# A minibinder on the sheet and loops of a primosomal protein domain

The binder covers a patch of β-sheet and the loops around it, a surface that mixes aromatic and aliphatic side chains with charged ones. It belongs to a primosomal protein N C-terminal domain-containing protein from unclassified Nitrosomonadales, and the sequence used may be just one domain.

Target sequence: MQAHDFEGWAASQLAERQMAGFPPFVYQAMLRAEGKQENEVYRFLNDARTAGIALQHQVEILGVVPAALPRRANHVRAQLLIQSEKRKDLQQFLRAWQPKLDALPAKKLRCSLDVDPLEF

Starting binder, 94 residues: SREHARQIRRAIIRFQTDVLIASQDVPEIEEFTEEELEELLRYIENTIRNIERFIRENPDLTPYERRFLNLLLRMLRRFRRITRRALEEVRRAQ

Co-folded model of the target and the binder:
């Protein structure tokens, strides 16, 4: 086996396996919130963000942004994104963050946390 | 350059985020109105166009970067098909 052909074959096999396992450029979690009152939606997401910053070591916590449909059925819809180059760091953060999220007032809000939601 | 490579990485991460945002609505698409479906379709189509343009404008993408962007496009094109079908059904029912 020529060295060049082997490297080409190995790179092709590695790329296929990476795509099948789908290692993203970053691992992501998305906290979504929706509700009738815009100020309550953004307050919840900003409070969640602040709680996450207090815990943060190895994750990036992005700003709160509107959803693809920012308003639907009289609800304001937005999300907060957490990401990391390392899945382990994201998972450790989420374990510490979840109790803080559970403690936040979310009356009249629909909230969900999606972890690694892109499955190809 | 290192700055160019970082700019490419940031753009790809942004596209990954855009696809993630779009994906949150697809499971509930049967509940959407015609106007909501049109708005979602515009978001999806804009994202597709942006990724296709990015690929054309950056011939120096690595093989991994190119394959990853093509995976994002495949996912968006699936979302587009689902959304278009739902829109056709809503319009036919009227």

Nothing here is tested at the bench: all structures and changes in binding are computed.

The binder has three helices. Helix 1 crosses the sheet, helix 2 and the loop before it meet the target loop around L69, and helix 3 faces the target's F22 and F25 and its C-terminal tail. Mutations are always in the binder. Each trial starts from, and is compared with, the best design so far, called the baseline.

## The connecting loop and the target's tail

What does F32L do in the loop between helices 1 and 2? It gives what is expected to be a stronger binder, and becomes the baseline. Leucine rests against the target's L69 and R72 just as phenylalanine does, so this spot does not appear to need a ring. The salt bridge to target R72 also passes from binder E36 to binder D25, though the contacts leave the source of the gain unclear.

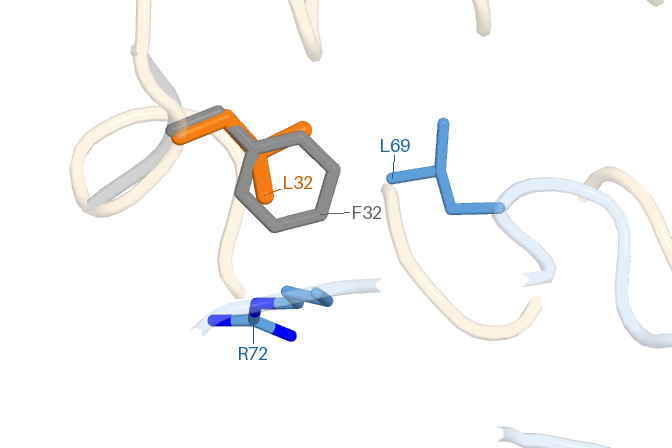
F32L beside target L69 and R72, with the old side chain in gray, the new one in orange and target residues in blue. These views use one predicted model apiece and draw its polar contacts as dashes; the text follows the consensus of the predictions, so the two can differ.

How does M75K fare on helix 3? Predicted binding is about the same, and the baseline stands. Methionine lies against the target's F120. Lysine, with its long hydrocarbon stem, keeps that contact and adds a hydrogen bond to the backbone of target E119, to no clear benefit.

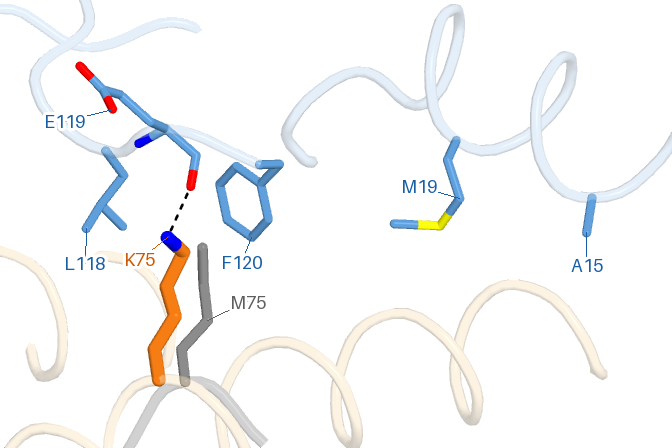
M75K with target A15, M19, L118, E119 and F120.

## Helix 1 across the sheet

What comes of I21V on helix 1? The variant is expected to be a weaker binder and is dropped. Both side chains touch the target's A67 and A68. Valine is one carbon shorter, however, and may fill the space beside these small residues less snugly.

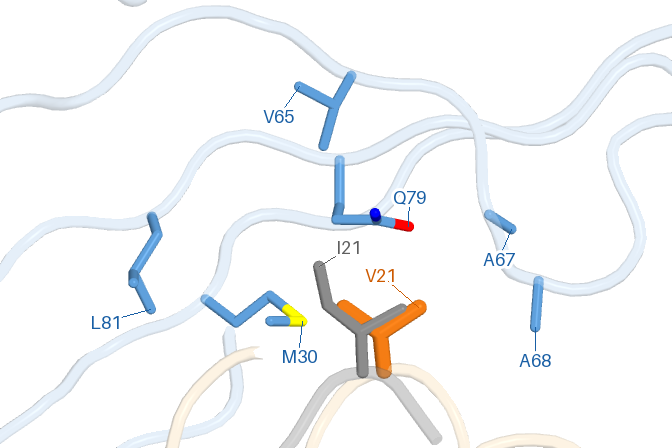
I21V with target M30, V65, A67, A68, Q79 and L81.

What happens with L20F+Q24T+L71Y+M75T? Binding is expected to be much as before, so none is kept. On helix 1, F20 extends leucine's contact with target Q28 and M30 to A29, L81, D114 and D116, while T24 keeps target R32 and adds M30. On helix 3, Y71 moves from target M19 to F120, but the short T75 loses F120. Binder D25 also loses its salt bridge to target R72, so gains and losses may cancel.

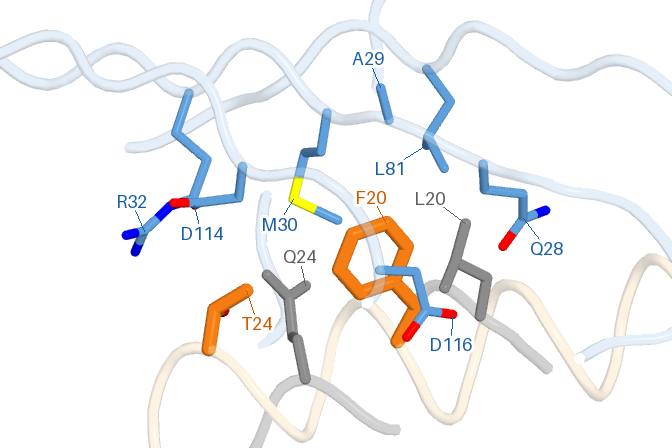
L20F and Q24T with target Q28, A29, M30, R32, L81, D114 and D116.

And L20M by itself? The prediction hardly moves, and leucine stays. The flexible methionine holds on to the target's Q28 and M30 and reaches P117 and L118 as well. Touching more residues does not necessarily improve a design.

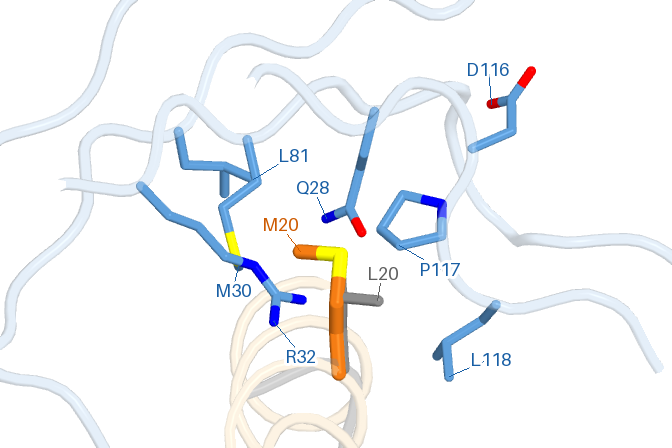
L20M with target Q28, M30, R32, L81, D116, P117 and L118.

## Charged edges of the interface

Where does I12M+V19I+E36Q+R67K lead? It leads to a design expected to bind more weakly, which is discarded. On helix 1, M12 meets target F25 as isoleucine does, and I19 makes a new contact with target L118. On helix 3, K67 loses arginine's contact with target F22. On helix 2, Q36 settles against target L69 but removes a negative charge near target R71 and R72. No single mutation can be blamed from this trial.

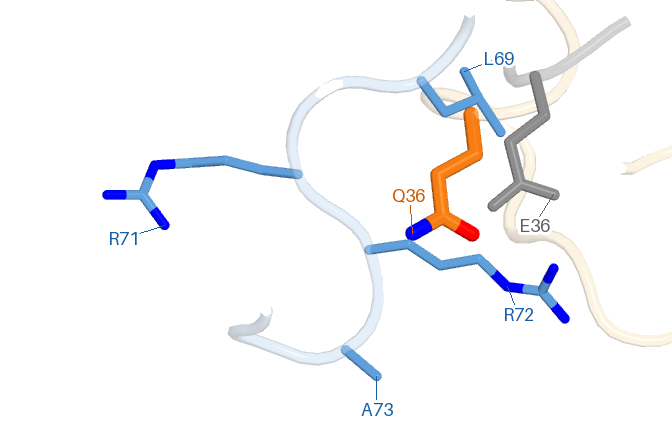
E36Q with target L69, R71, R72 and A73.

What is the effect of E36K alone? A far weaker binder is expected, and the baseline is unchanged. Glutamate only grazes the target's L69, R71, R72 and A73, yet with lysine the binder cannot be placed on the target with confidence. There are thus no reliable new contacts to read. Swapping a negative charge for a positive one beside these arginines plausibly turns attraction into repulsion.

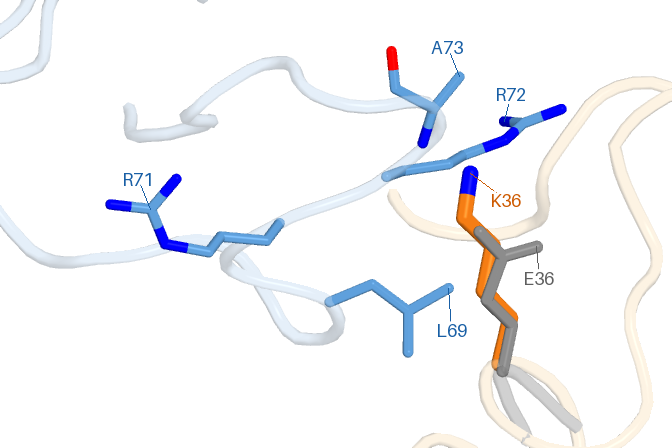
E36K, laid onto the earlier design's pose, with target L69, R71, R72 and A73.

How does Q24E turn out on helix 1? This variant is expected to be a weaker binder and is set aside. Glutamate keeps glutamine's contact with target R32 and forms salt bridges with target R32 and R77, but it also comes close to the like-charged target E34. Elsewhere, binder Q16 and Y64 lose hydrogen bonds to the backbone of target F25 and P23, respectively. Repulsion and these losses may outweigh the new pairing.

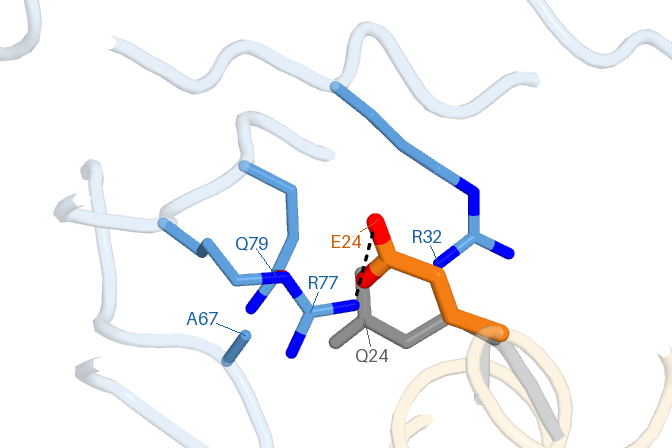
Q24E with target R32, A67, R77 and Q79.

What does R9H change near the start of helix 1? Expected binding stays about level, and arginine is retained. Histidine still leans on target F25, and replaces the salt bridge to target E85 with a hydrogen bond. Binder Y64 loses its bond to the target's P23 backbone. A full positive charge seems dispensable at position 9.

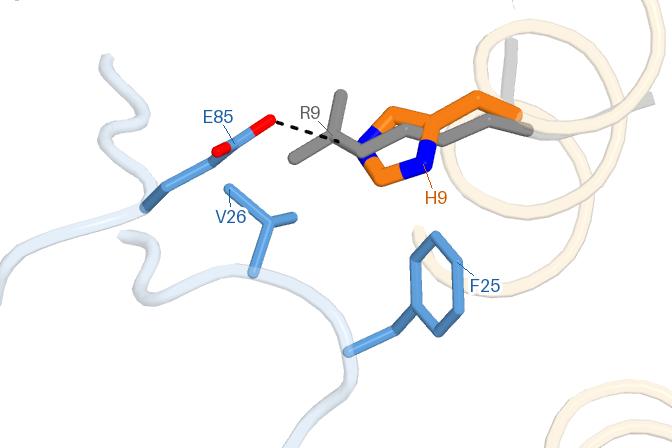
R9H with target F25, V26 and E85.

What about E36V on helix 2? It is expected to be a much weaker binder and is not kept. Valine packs against target L69, which glutamate only brushes, while binder L32 loses its own contact there. Every replacement tried at position 36 removes the negative charge, suggesting that this charge matters near the target's arginines even without a steady salt bridge.

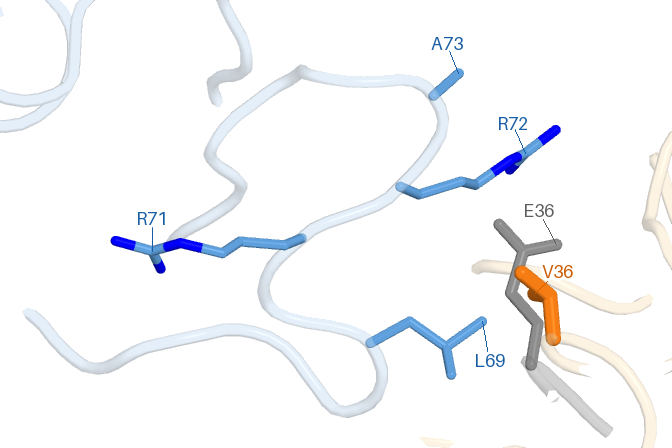
E36V with target L69, R71, R72 and A73.

## The sheet and its flanking loops

How do T17V+I21M+L40M+F68K work together? The result is expected to be a far weaker binder, and all are dropped. On helix 1, V17 still touches target L81 but lacks the hydroxyl that bonds to target Q28, and M21 keeps target A67 but loses A68. On helix 2, M40 is as marginal as the leucine it replaces. On helix 3, K68 gives up phenylalanine's packing with target F22, P24 and F25 and touches M19 instead. Binder Q16 also loses its bonds to the backbone of target F25 and V26. Both polar and nonpolar contacts suffer, and their shares cannot be separated.

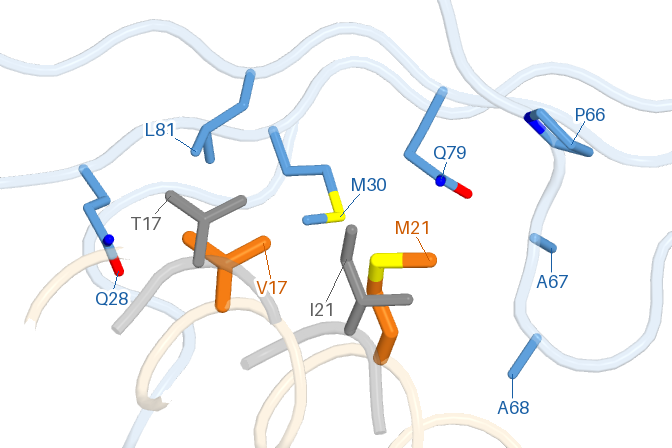
I21M and T17V with target Q28, M30, P66, A67, A68, Q79 and L81.

What follows from D25E on helix 1? The design is expected to be a stronger binder and takes over as the baseline. Aspartate touches target L69 and pairs with target R72 and R77. Glutamate gives up R72 but keeps the rest, adding contact with target A68 and a hydrogen bond to the L69 backbone. The extra carbon probably lets the same charge fit this loop better. The gain comes even though binder T17 loses target L81 and binder Y64 loses its bond to target P23.

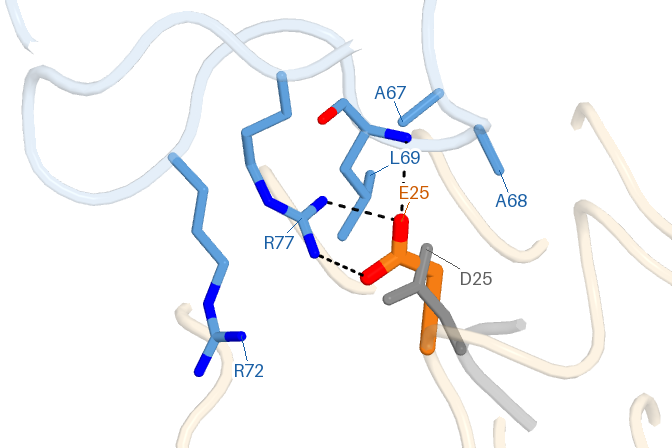
D25E with target A67, A68, L69, R72 and R77.

## Helices 1 and 3 around the target's aromatic residues

What does L71H bring to helix 3? No real change in binding is predicted, so leucine remains. In this baseline it has no steady partner, whereas histidine reaches the target's M19 and F120. Binder Y64 also regains its bond to target P23, yet these additions bring no evident advantage.

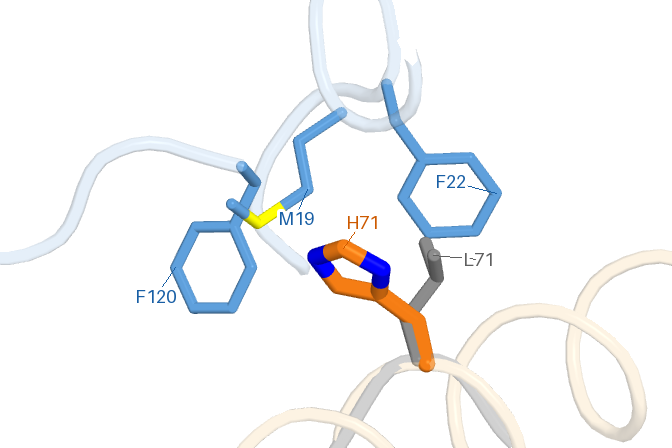
L71H with target M19, F22 and F120.

What is the outcome of L20F+Q24A+E65D+M75K? A stronger binder is expected, and the whole set enters the baseline. Leucine 20 touches target M30, P117 and L118, whereas F20 spreads over target Q28, A29, M30, L81, V115 and D116. The small A24 loses target M30 but still meets R32, hydrogen-bonding through its own backbone. K75 gives up target L118, keeps F120, bonds to the E119 backbone and forms a salt bridge with D116. Position 65 has no steady contact before or after.

Elsewhere, binder E28 gains a salt bridge to target R110 and binder T17 regains target L81, while binder Q16 loses its bonds to target F25 and Q28. M75K alone, and L20F in different company, leave the prediction level on an earlier baseline, so the credit belongs to the combination.

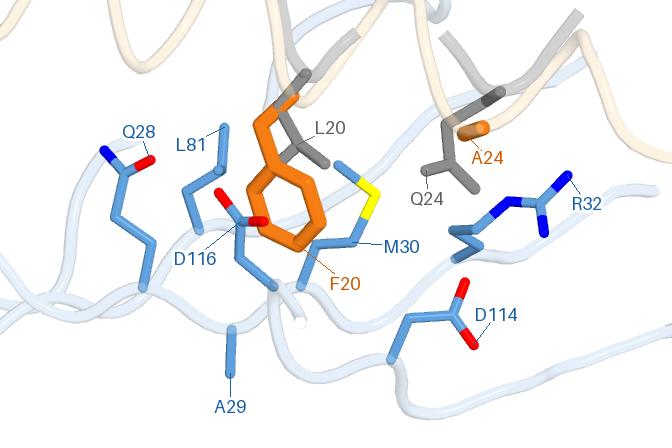
L20F and Q24A with target Q28, A29, M30, R32, L81, D114 and D116.

How does R67L on helix 3 compare? It is expected to bind about as well and is not adopted. Neither arginine nor leucine has a steady target contact here, which may explain why removing the charge matters so little.

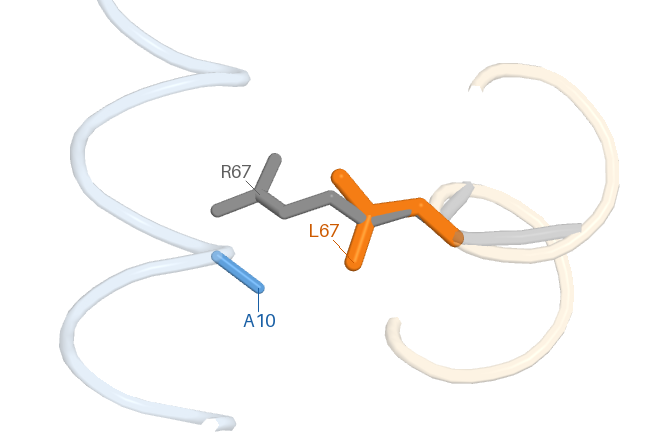
R67L with target A10.

What difference does R74W make on the same helix? Hardly any is predicted, and the baseline holds. Arginine just skims target F120, and tryptophan finds no steady partner. A large ring seems to offer little unless it reaches the target.

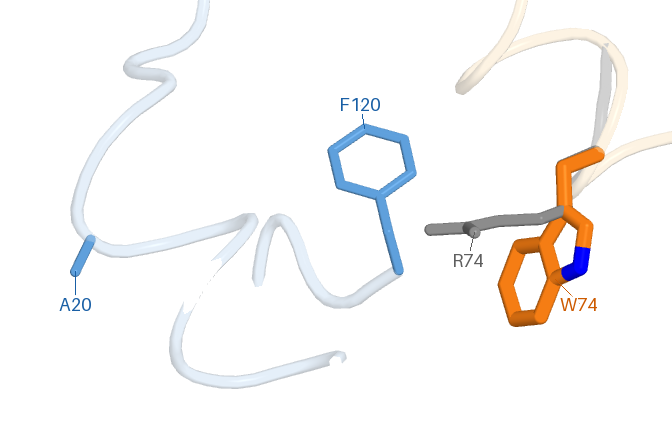
R74W with target A20 and F120.

What results from I12M+I13M+Y43R+R67F? This design is expected to be a weaker binder and is left behind. On helix 1, M12 gains contact with target F25, but M13 only grazes the target's F25 and V26, against which isoleucine packs. On helix 2, R43 touches target A68 as tyrosine does, and on helix 3, F67 picks up target M19. Looser packing at position 13 or added positive charge near the arginine-bearing target loop could be responsible, but neither is tested alone.

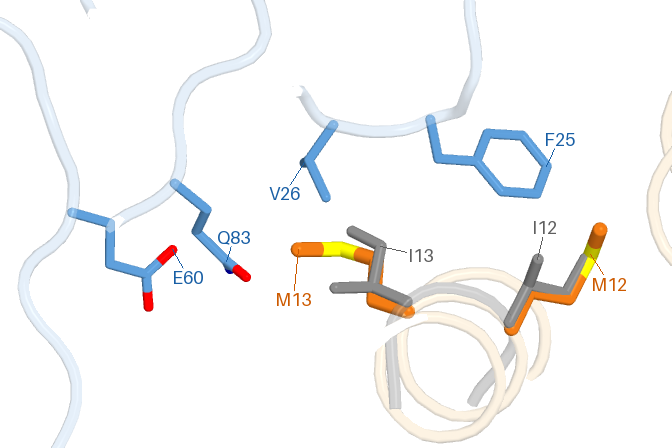
I13M and I12M with target F25, V26, E60 and Q83.

How does L71F do on helix 3? Predicted binding is essentially unchanged, and leucine is kept. Both side chains lie against target F120. Binder R74 and R78 join that contact as binder L72 leaves it, and binder R9 gains a bond to the target's F25 backbone. The contacts around F120 seem able to rearrange with little net effect.

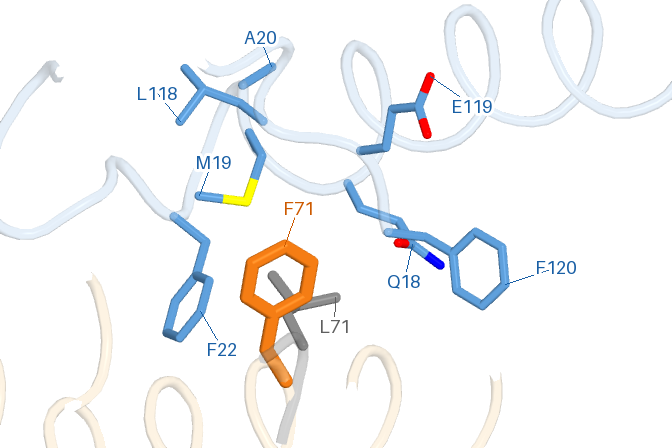
L71F with target Q18, M19, A20, F22, L118, E119 and F120.

## The resulting interface

The best design carries L20F+Q24A+D25E+F32L+E65D+M75K. It is expected to be a far stronger binder than the starting design, and its interface is modelled with confidence.

Final sequence: SREHARQIRRAIIRFQTDVFIASAEVPEIEELTEEELEELLRYIENTIRNIERFIRENPDLTPYDRRFLNLLLRKLRRFRRITRRALEEVRRAQ

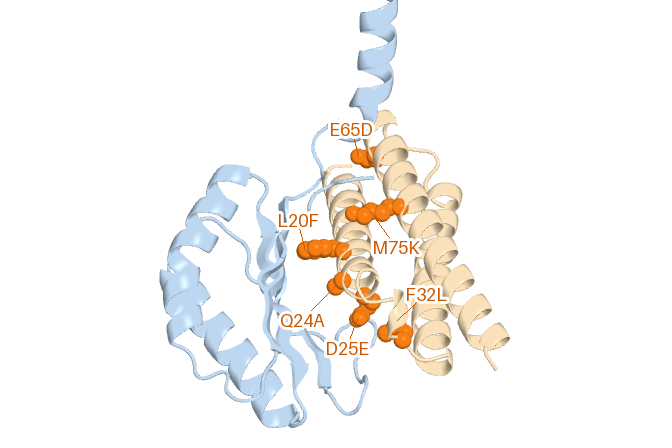
The final complex, with the target in pale blue, the binder in pale orange and side chains that differ from the start as orange spheres.

## What this target wants

Across the sheet, the predictions favor close nonpolar packing with polar anchors. Binder F20 covers the area around target M30 and L81, with a small A24 beside target R32, although these are supported only as part of a set. Isoleucine is preferred to valine at position 21, by target A68. Binder Q16 and T17 supply hydrogen bonds to the target's V26 backbone and Q28.

Around the target's L69, R72 and R77, the predictions favor glutamate at binder positions 25 and 36 and leucine at 32. At the aromatic patches, the best design places I13 against target F25, F68 against target F25 and F120, and K75 along the tail, paired with target D116. Positions 9, 67, 71 and 74 tolerate the single mutations tried.

Above all, the predictions argue against removing or reversing the negative charge at position 36. They also disfavor glutamate at 24, near target E34, and, less certainly, sets of mutations that disturb binder I13, T17 or F68.